A binder at this site has to cover a greasy patch of isoleucine, phenylalanine and valine while also satisfying the charged and polar side chains around it. The site spans helices and loops of the target, a CsbD-like domain-containing protein from Pseudomonadota.

Target sequence: MNWNIAKDHWKQFKGKVKARWDKLTDDELETVAGERDELVGCIQERYGVSRAAAEGQLVEFERKVSRVHH

The binder is a nanobody (VHH) that starts as: QVKLQQSGGGLVQPGGSLRLSCAASESNLGDYTWGWYRQAPGNQRELVATITSGGEINYADSVKGRFTISRDNAKNTVYLQMNNLEPGDTAVYYCNLRITFFDDLTVDYWGQGTQVTVSS

A model of the two together, with the target as the first chain:
Amino acid sequence: MNWNIAKDHWKQFKGKVKARWDKLTDDELETVAGERDELVGCIQERYGVSRAAAEGQLVEFERKVSRVHH
Amino acid sequence: QVKLQQSGGGLVQPGGSLRLSCAASESNLGDYTWGWYRQAPGNQRELVATITSGGEINYADSVKGRFTISRDNAKNTVYLQMNNLEPGDTAVYYCNLRITFFDDLTVDYWGQGTQVTVSS
């Protein structure tokens, strides 16, 4: 996944993030602003999980964002 | 920011050929469709050709057999080879990159446009 594309279109993309992590507040989503590392930090804090666990959740989310056509 | 840089275009006589290029400033684009569009003065922008990330190609009826869309994935670049050009092909040509997330969220990038003029 290319996070520069998510960053360019964050107003549209953040709805998908909110759907996956519904405890994140609107203020937290605005702070993230399409920055992958910021999102990992927000997941850690809001969900009380380790960075490794938050990273694992984000990797799975990234796999669902785009499908490869063959 | 992802940017599309167009090149090519210019003035050509009827029956002539031109090749348009459009390069994205980023790689790893995911589920995408390249498109070429054109707009003549006073008209709506119209679709010319598309190629998907999976390689499916479509053309407008008005250009079939004369125009060929292709891509170079290593260069993140799409091309439009335009042969047997006619005065009716005169327009500003735009490349488009449409990216789809989650099968339902689409975003678009547009190139700056390049003038193609076909005159005798």
């Amino acid at each position: 996944m290319n996070w520069n594309i998510a960053k360019d279109h964050w107003k549209q993309f953040k709805g998908k993030v909110k759907a996956r992590w519904d405890k994140l507040t609107d203020d937290e989503l605005e702070t993230v602003a399409g920055e992958r590392d910021e999102l990992v930090g927000c997941i850690q804090e809001r969900y009380g999980v380790s960075r490794a666990a938050a990273e694992g959740q984000l990797v799975e989310f990234e796999r669902k964002v785009s499908r490869v056509h063959h | 920011q992802v940017k599309l840089q167009q090149s090519g275009g210019g003035l050509v006589q009827p029956g002539g050929s031109l090749r348009l290029s459009c390069a994205a400033s980023e790689s790893n684009l995911g589920d995408y469709t390249w498109g070429w569009y054109r707009q003549a003065p006073g008209n709506q922008r119209e679709l010319v050709a598309t190629i998907t990330s999976g390689g499916e190609i479509n053309y407008a009826d008005s250009v079939k057999g004369r125009f060929t869309i292709s891509r170079d994935n290593a260069k993140n670049t799409v091309y439009l080879q335009m042969n047997n050009l006619e005065p009716g092909d005169t327009a500003v040509y735009y490349c488009n990159l449409r990216i789809t997330f989650f099968d339902d969220l689409t975003v678009d990038y547009w190139g700056q446009g390049t003038q193609v003029t076909v005159s005798s």

Residues are numbered sequentially along each chain, not by an antibody scheme. Every structure here, and every effect on binding, is a computational estimate rather than a measurement.

At the start, the binder's CDR3 loop sets Ile99, Phe101, Phe102 and Leu105 against the patch formed by target Ile5, Phe13, Phe61 and Val65. Binder Asp103 and Asp104 form salt bridges with target Arg67 and Lys16, respectively, while CDR1 hydrogen-bonds to target Asn2 and Asn4. All changes are in the binder, and each mutant is compared with the parent sequence, meaning the best design so far.

## Mutant 1

Problem: Is Gly30Asp + Phe102Gly predicted to bind worse than the parent sequence?

Solution: Yes, worse. In the parent, Phe102 lies against target Lys16, Phe61, Lys64 and Val65, and its backbone hydrogen-bonds to that of Val65. Gly30, in CDR1, only grazes target Ser66. The mutant cannot be placed reliably on the target. Losing the ring probably leaves nonpolar surface uncovered, though the new aspartate may also contribute. The parent stays.

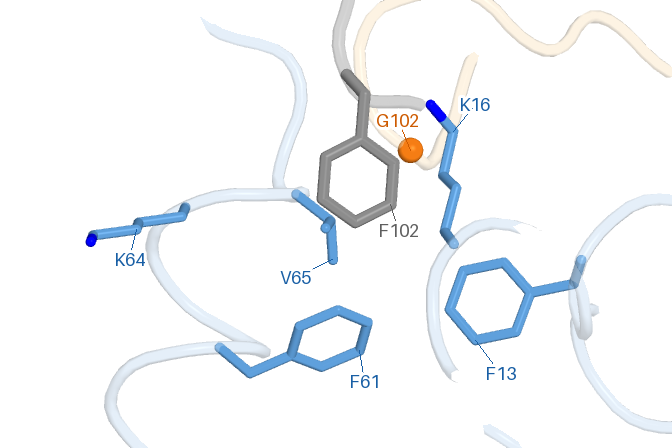
Phe102Gly is shown with the old side chain gray, the new residue orange, and target Phe13, Lys16, Phe61, Lys64 and Val65 blue. Here and below, any dashes link polar atoms that lie close in one sampled model; the discussion ignores those that don't recur across predictions.

## Mutant 2

Problem: Relative to the parent sequence, would Phe101Leu + Phe102Leu be expected to raise or lower binding?

Solution: Lower it, most likely. Phe101 touches target Ile5, Phe13 and Val65, next to the surface under Phe102. Leucine is still nonpolar, but it is smaller and has no flat face, so the pair may cover the patch less fully. The mutant's own contacts are uncertain, and it is set aside.

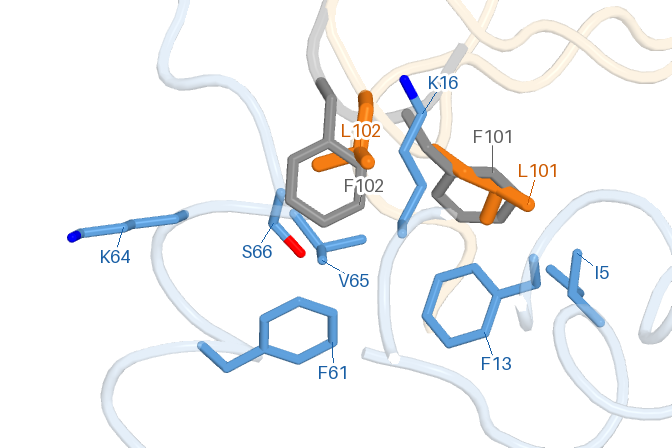
Phe101Leu + Phe102Leu appears beside target Ile5, Phe13, Phe61 and Val65.

## Mutant 3

Problem: Would you expect Phe102Ile + Tyr109Leu to loosen the binder's hold on the target?

Solution: Yes, the predicted hold loosens greatly. Tyr109, in CDR3, rests against target Asp8 and His9 and hydrogen-bonds to both, bonds a leucine side chain cannot make. Branched isoleucine may also fit poorly in place of the flat ring at 102. With no dependable model of the complex, both explanations are inferences. Neither change is kept.

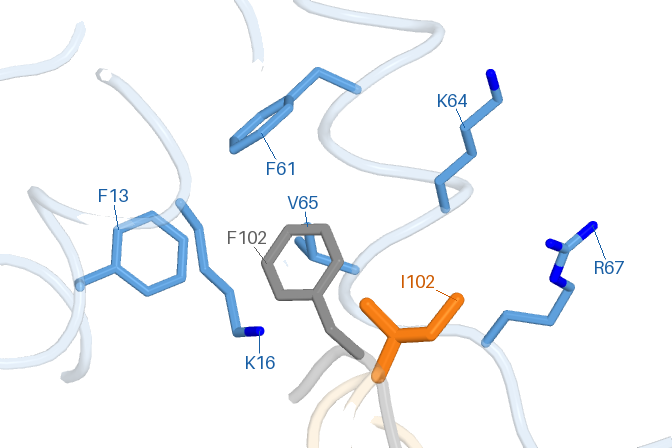
Phe102Ile appears among target Phe13, Lys16, Phe61, Lys64 and Val65.

## Mutant 4

Problem: Is Leu105Met + Tyr109Thr computed to be a worse binder than the parent sequence?

Solution: Yes, worse. Leu105 nestles against target Gln12, Phe13 and Lys16, and methionine offers similar bulk with more flexibility. Threonine retains a hydroxyl at 109 but is probably too short to reach target Asp8 and His9 as tyrosine does. No clear binding arrangement emerges, and the parent stands.

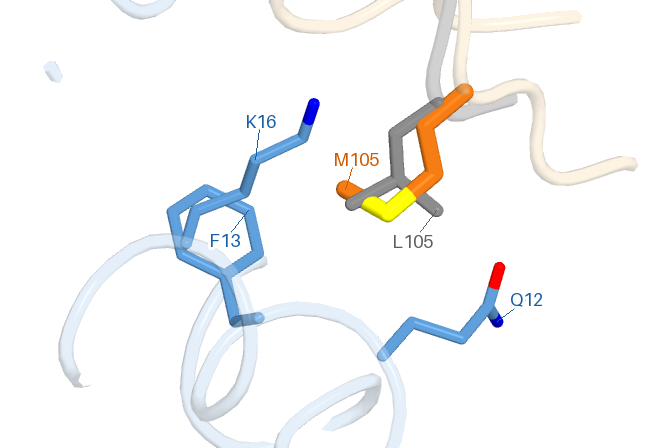
Leu105Met is drawn with target Gln12, Phe13 and Lys16.

## Mutant 5

Problem: Should Phe101Leu + Val107Asn raise or lower predicted binding?

Solution: Lower it, most likely by a wide margin. In the parent's CDR3, Val107 leans on target His9 and Phe101 meets the greasy patch. An asparagine at 107 might have to shed water without finding a hydrogen-bond partner. However, the new contacts are unresolved, and this mutant cannot separate the two changes. The parent is retained.

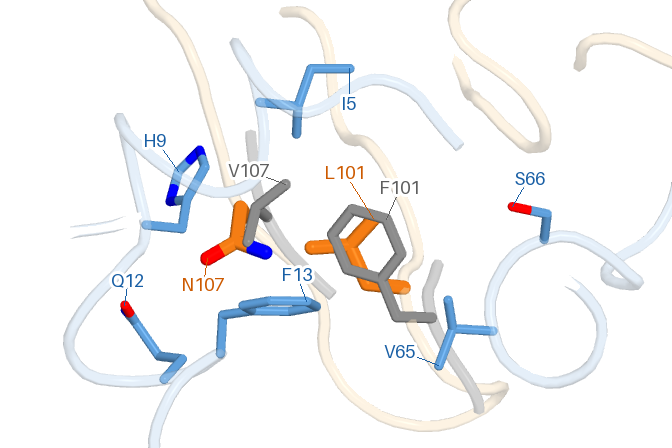
Phe101Leu + Val107Asn is drawn with target Ile5, His9, Phe13 and Val65.

## Mutant 6

Problem: Would you expect Gly30Ala + Leu105Ile to loosen the binder's grip?

Solution: Yes, the modelled grip loosens. Isoleucine branches closer to the backbone than leucine, which could spoil the fit against target Gln12, Phe13 and Lys16. Gly30 hardly meets target Ser66, but glycine permits backbone shapes that alanine resists. No trustworthy structure settles the matter, and both changes are dropped.

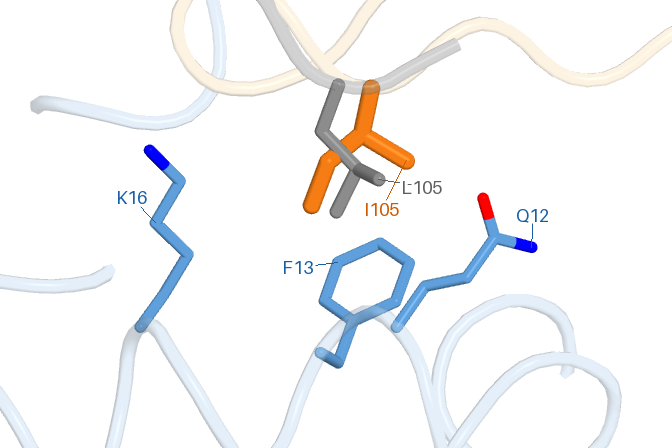
Leu105Ile is shown next to target Gln12, Phe13 and Lys16.

## Mutant 7

Problem: Is Val107Gly + Tyr109Trp predicted to be worse at binding than the parent sequence?

Solution: Yes, far worse. Both original residues touch target His9. Glycine removes the side chain at 107, while tryptophan brings a larger ring without tyrosine's hydroxyl. Together they plausibly disrupt the contacts around target Asp8 and His9, although the mutant's placement is unclear. The parent stays.

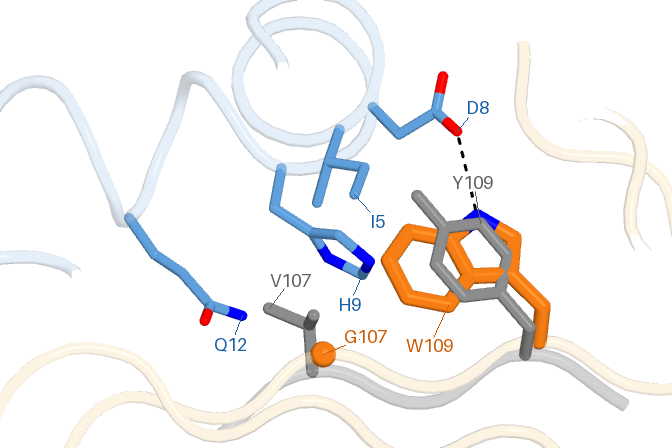
Val107Gly + Tyr109Trp is shown with target Ile5, Asp8, His9 and Gln12.

## Mutant 8

Problem: Relative to the parent sequence, would Phe101Lys + Phe102Leu be expected to raise or lower binding?

Solution: Lower it sharply, most likely. Both rings leave the patch, and lysine brings a charge to a position facing target Ile5, Phe13 and Val65. Mutant 2 differs only in having leucine at 101 and loses less, which suggests that a charge is costly here. No reliable complex is available to confirm this, and the mutant is discarded.

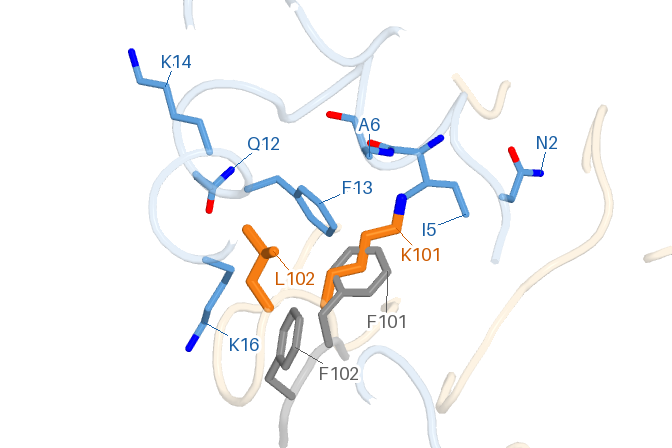
Phe101Lys + Phe102Leu is laid onto the earlier design's pose, near target Ile5, Phe13 and Lys16.

## Mutant 9

Problem: Would you expect Asn28Arg + Val107Leu to loosen the hold on the target?

Solution: Yes, the computed hold is much looser. Asn28, in CDR1, merely brushes target Met1 and Asn2, and Val107 sits against target His9. Either larger replacement could crowd its neighbours, but these modest contacts do not explain so large a loss, and the new ones are unknown. The parent stands.

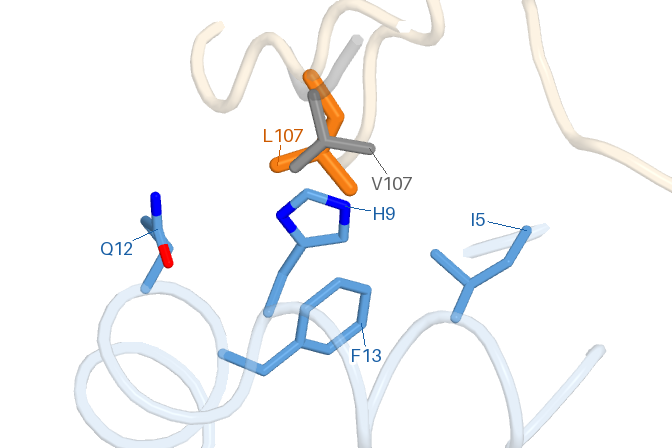
Val107Leu appears beside target Ile5, His9, Gln12 and Phe13.

## Mutant 10

Problem: Is Phe101Tyr + Asp104Thr modelled as binding worse than the parent sequence?

Solution: Yes, much worse. Neutral threonine cannot keep the salt bridge from Asp104 to target Lys16, and tyrosine adds a hydroxyl to a ring that faces nonpolar target Ile5, Phe13 and Val65. Either could hurt, but the mutant finds no convincing position from which to judge. Neither change is kept.

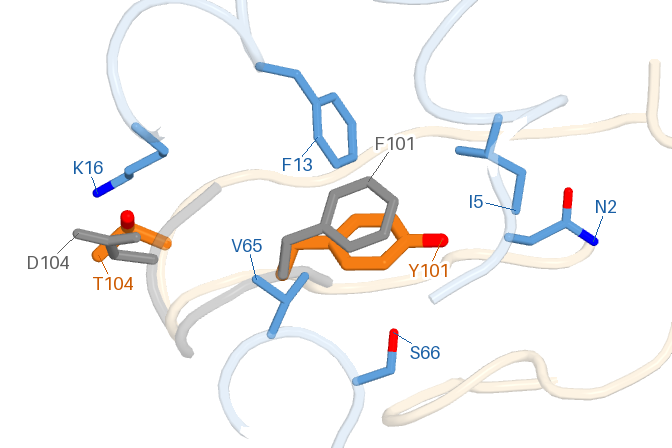
Phe101Tyr + Asp104Thr appears with target Ile5, Phe13, Lys16 and Val65.

## Mutant 11

Problem: Would Asp103Glu + Asp104Gly be expected to raise or lower binding?

Solution: Lower it, most likely. Asp103 lies along target Arg67 and pairs with its charge, while Asp104 pairs with target Lys16. Glutamate preserves the negative charge, whereas glycine removes it and makes the loop more flexible. Loss of the Lys16 bridge is therefore a plausible cause, though the bound structure is uncertain. The parent is retained.

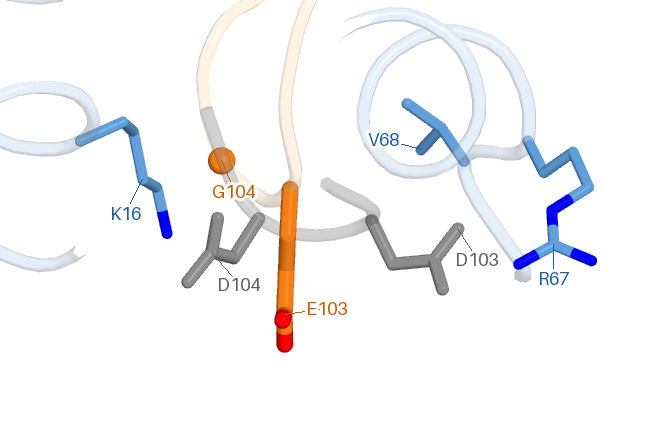
Asp103Glu + Asp104Gly is drawn with target Lys16, Arg67 and Val68.

## Mutant 12

Problem: Would you expect Phe101Leu + Asp103Glu to loosen the binder's hold?

Solution: No, it is predicted to tighten it. Leu101 keeps target Phe13 and Val65 but lets go of Ile5. Glu103 gives up target Arg67 and has no steady partner. Elsewhere, binder Asp31 gains a backbone hydrogen bond to target Ser66, and binder Phe102 reaches target Phe13 as binder Leu105 leaves it.

The local losses do not explain the gain, which may come from the loops settling differently. Each change also appears in an earlier, weaker mutant, so a losing pair need not condemn both its members. This mutant becomes the parent sequence.

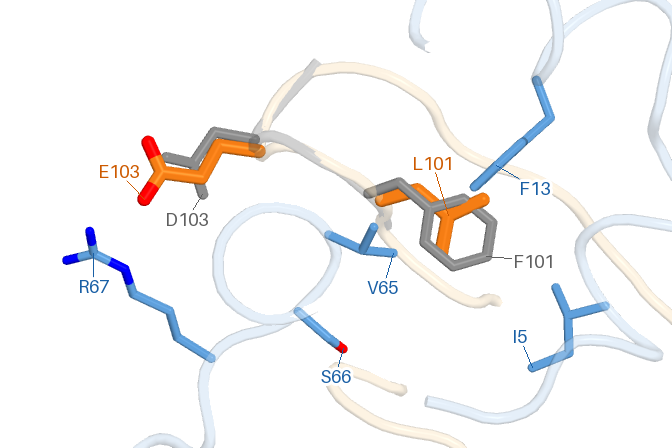
Phe101Leu + Asp103Glu is shown with target Ile5, Phe13, Val65 and Arg67.

## Mutant 13

Problem: Is Asp31Ile + Leu101Met predicted to bind worse than the parent sequence?

Solution: No, better. In CDR1, Ile31 trades the backbone hydrogen bond to target Ser66 for close contact with target Ser66 and Val68. Met101 regains target Ile5 while holding Phe13 and Val65, and binder Leu105 returns to target Phe13. Methionine's longer, flexible chain seems to span the patch, while isoleucine extends the nonpolar cover, although neither can be credited alone. Both are carried into the new parent sequence.

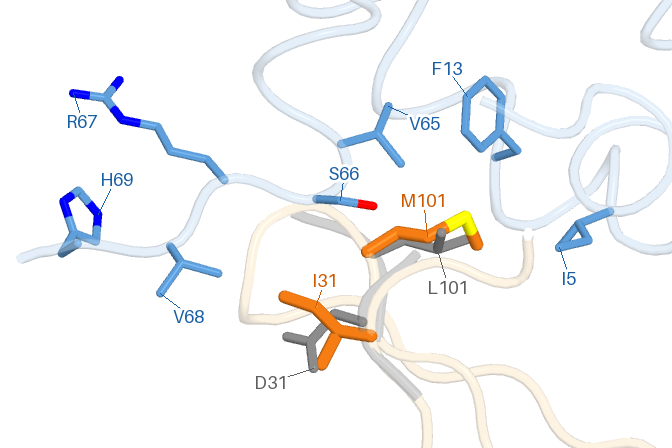
Asp31Ile + Leu101Met is shown with target Ile5, Phe13, Val65, Ser66 and Val68.

## Mutant 14

Problem: Should Ser27Asn + Phe102Tyr raise or lower predicted binding relative to the parent sequence?

Solution: Lower it greatly, most likely. In CDR1, Asn27 keeps serine's backbone hydrogen bond to target Asn2. Tyr102 still touches target Lys16, Phe61, Lys64 and Val65, but loses Phe13 and the backbone bond with Val65. Binder Met101 exchanges target Val65 for Ala6, and binder Ile31 leaves target Ser66. The added hydroxyl may displace the ring and shift the loop with it. The parent stays.

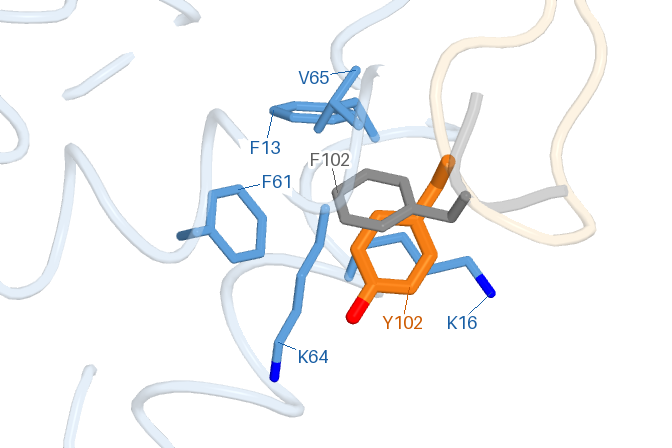
Phe102Tyr appears among target Phe13, Lys16, Phe61, Lys64 and Val65.

## Mutant 15

Problem: Would you expect Leu29Met + Phe102Tyr to loosen the binder's grip?

Solution: Yes, the predicted grip is far looser. Leu29, in CDR1, only skims target Ile5, whereas Phe102 is central to the interface. Tyrosine is again the likelier cause, but the mutant cannot be positioned with confidence, and methionine might also disturb CDR1. Both changes are dropped.

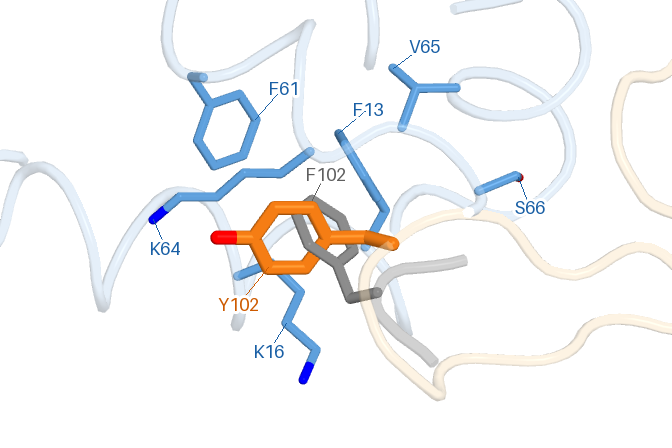
Phe102Tyr is drawn with target Phe13, Lys16, Phe61, Val65 and Ser66.

## Mutant 16

Problem: Is Phe102Tyr + Leu105Met computed to bind worse than the parent sequence?

Solution: Yes, far worse. Tyr102 keeps target Phe13, Lys16, Phe61 and Lys64 but loses Val65, backbone bond included. Met105 keeps target Gln12 and Phe13 but loses Lys16, whose salt bridge with binder Asp104 also breaks. Binder Gln1 leaves target Asp8, while binder Met101 picks up target Ala6. Every mutant with Tyr102 falls steeply, which points to the hydroxyl without isolating it. The parent stands.

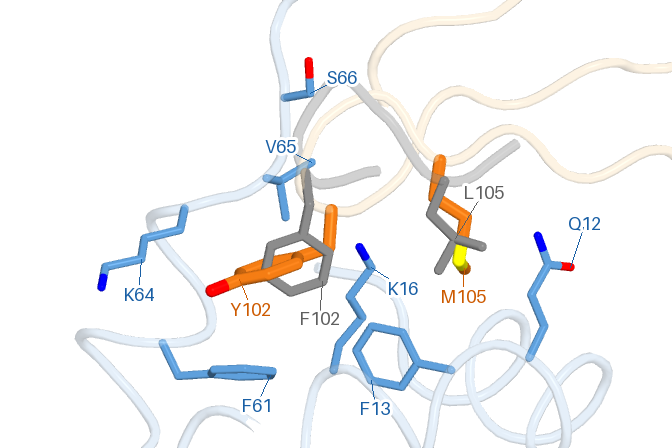
Phe102Tyr + Leu105Met appears with target Gln12, Phe13, Lys16, Phe61 and Val65.

## The resulting design

The best design overall is mutant 13: QVKLQQSGGGLVQPGGSLRLSCAASESNLGIYTWGWYRQAPGNQRELVATITSGGEINYADSVKGRFTISRDNAKNTVYLQMNNLEPGDTAVYYCNLRITMFEDLTVDYWGQGTQVTVSS

It differs from the start by Asp31Ile + Phe101Met + Asp103Glu and is predicted to bind far better. Its interface is modelled with moderate confidence, and in this structure binder Glu103 hydrogen-bonds to target His69.

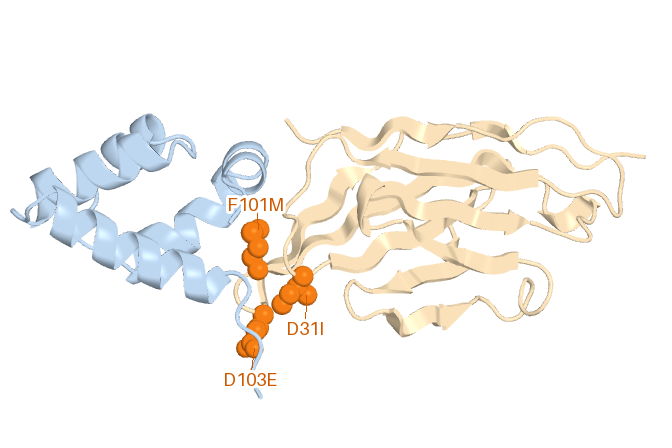
The whole final complex shows the target in pale blue and the binder in pale orange, with Asp31Ile + Phe101Met + Asp103Glu as orange spheres.

## What this target wants

The predictions favor a nonpolar CDR3 core. Phenylalanine at 102 lies among target Phe13, Lys16, Phe61, Lys64 and Val65, with its backbone bonded to Val65. Methionine at 101 spans target Ile5, Phe13 and Val65, supported by binder Ile99 and Leu105, and isoleucine at 31 extends the cover to target Val68.

Around the rim, they favor keeping binder Asp104 opposite target Lys16, Val107 against target His9, and Tyr109 hydrogen-bonded to target Asp8 and His9. The best design also retains hydrogen bonds from binder Val2, Glu26 and Ser27 to the target's N-terminal stretch. Glutamate can serve at 103, where the salt bridge to target Arg67 appears dispensable.

Since the changes come in pairs, the warnings are inferences. The predictions argue against shrinking the side chain at 102 or adding a hydroxyl to it, placing a charge or hydroxyl at 101, removing the acid at 104, and disturbing the fit at 105, 107 and 109.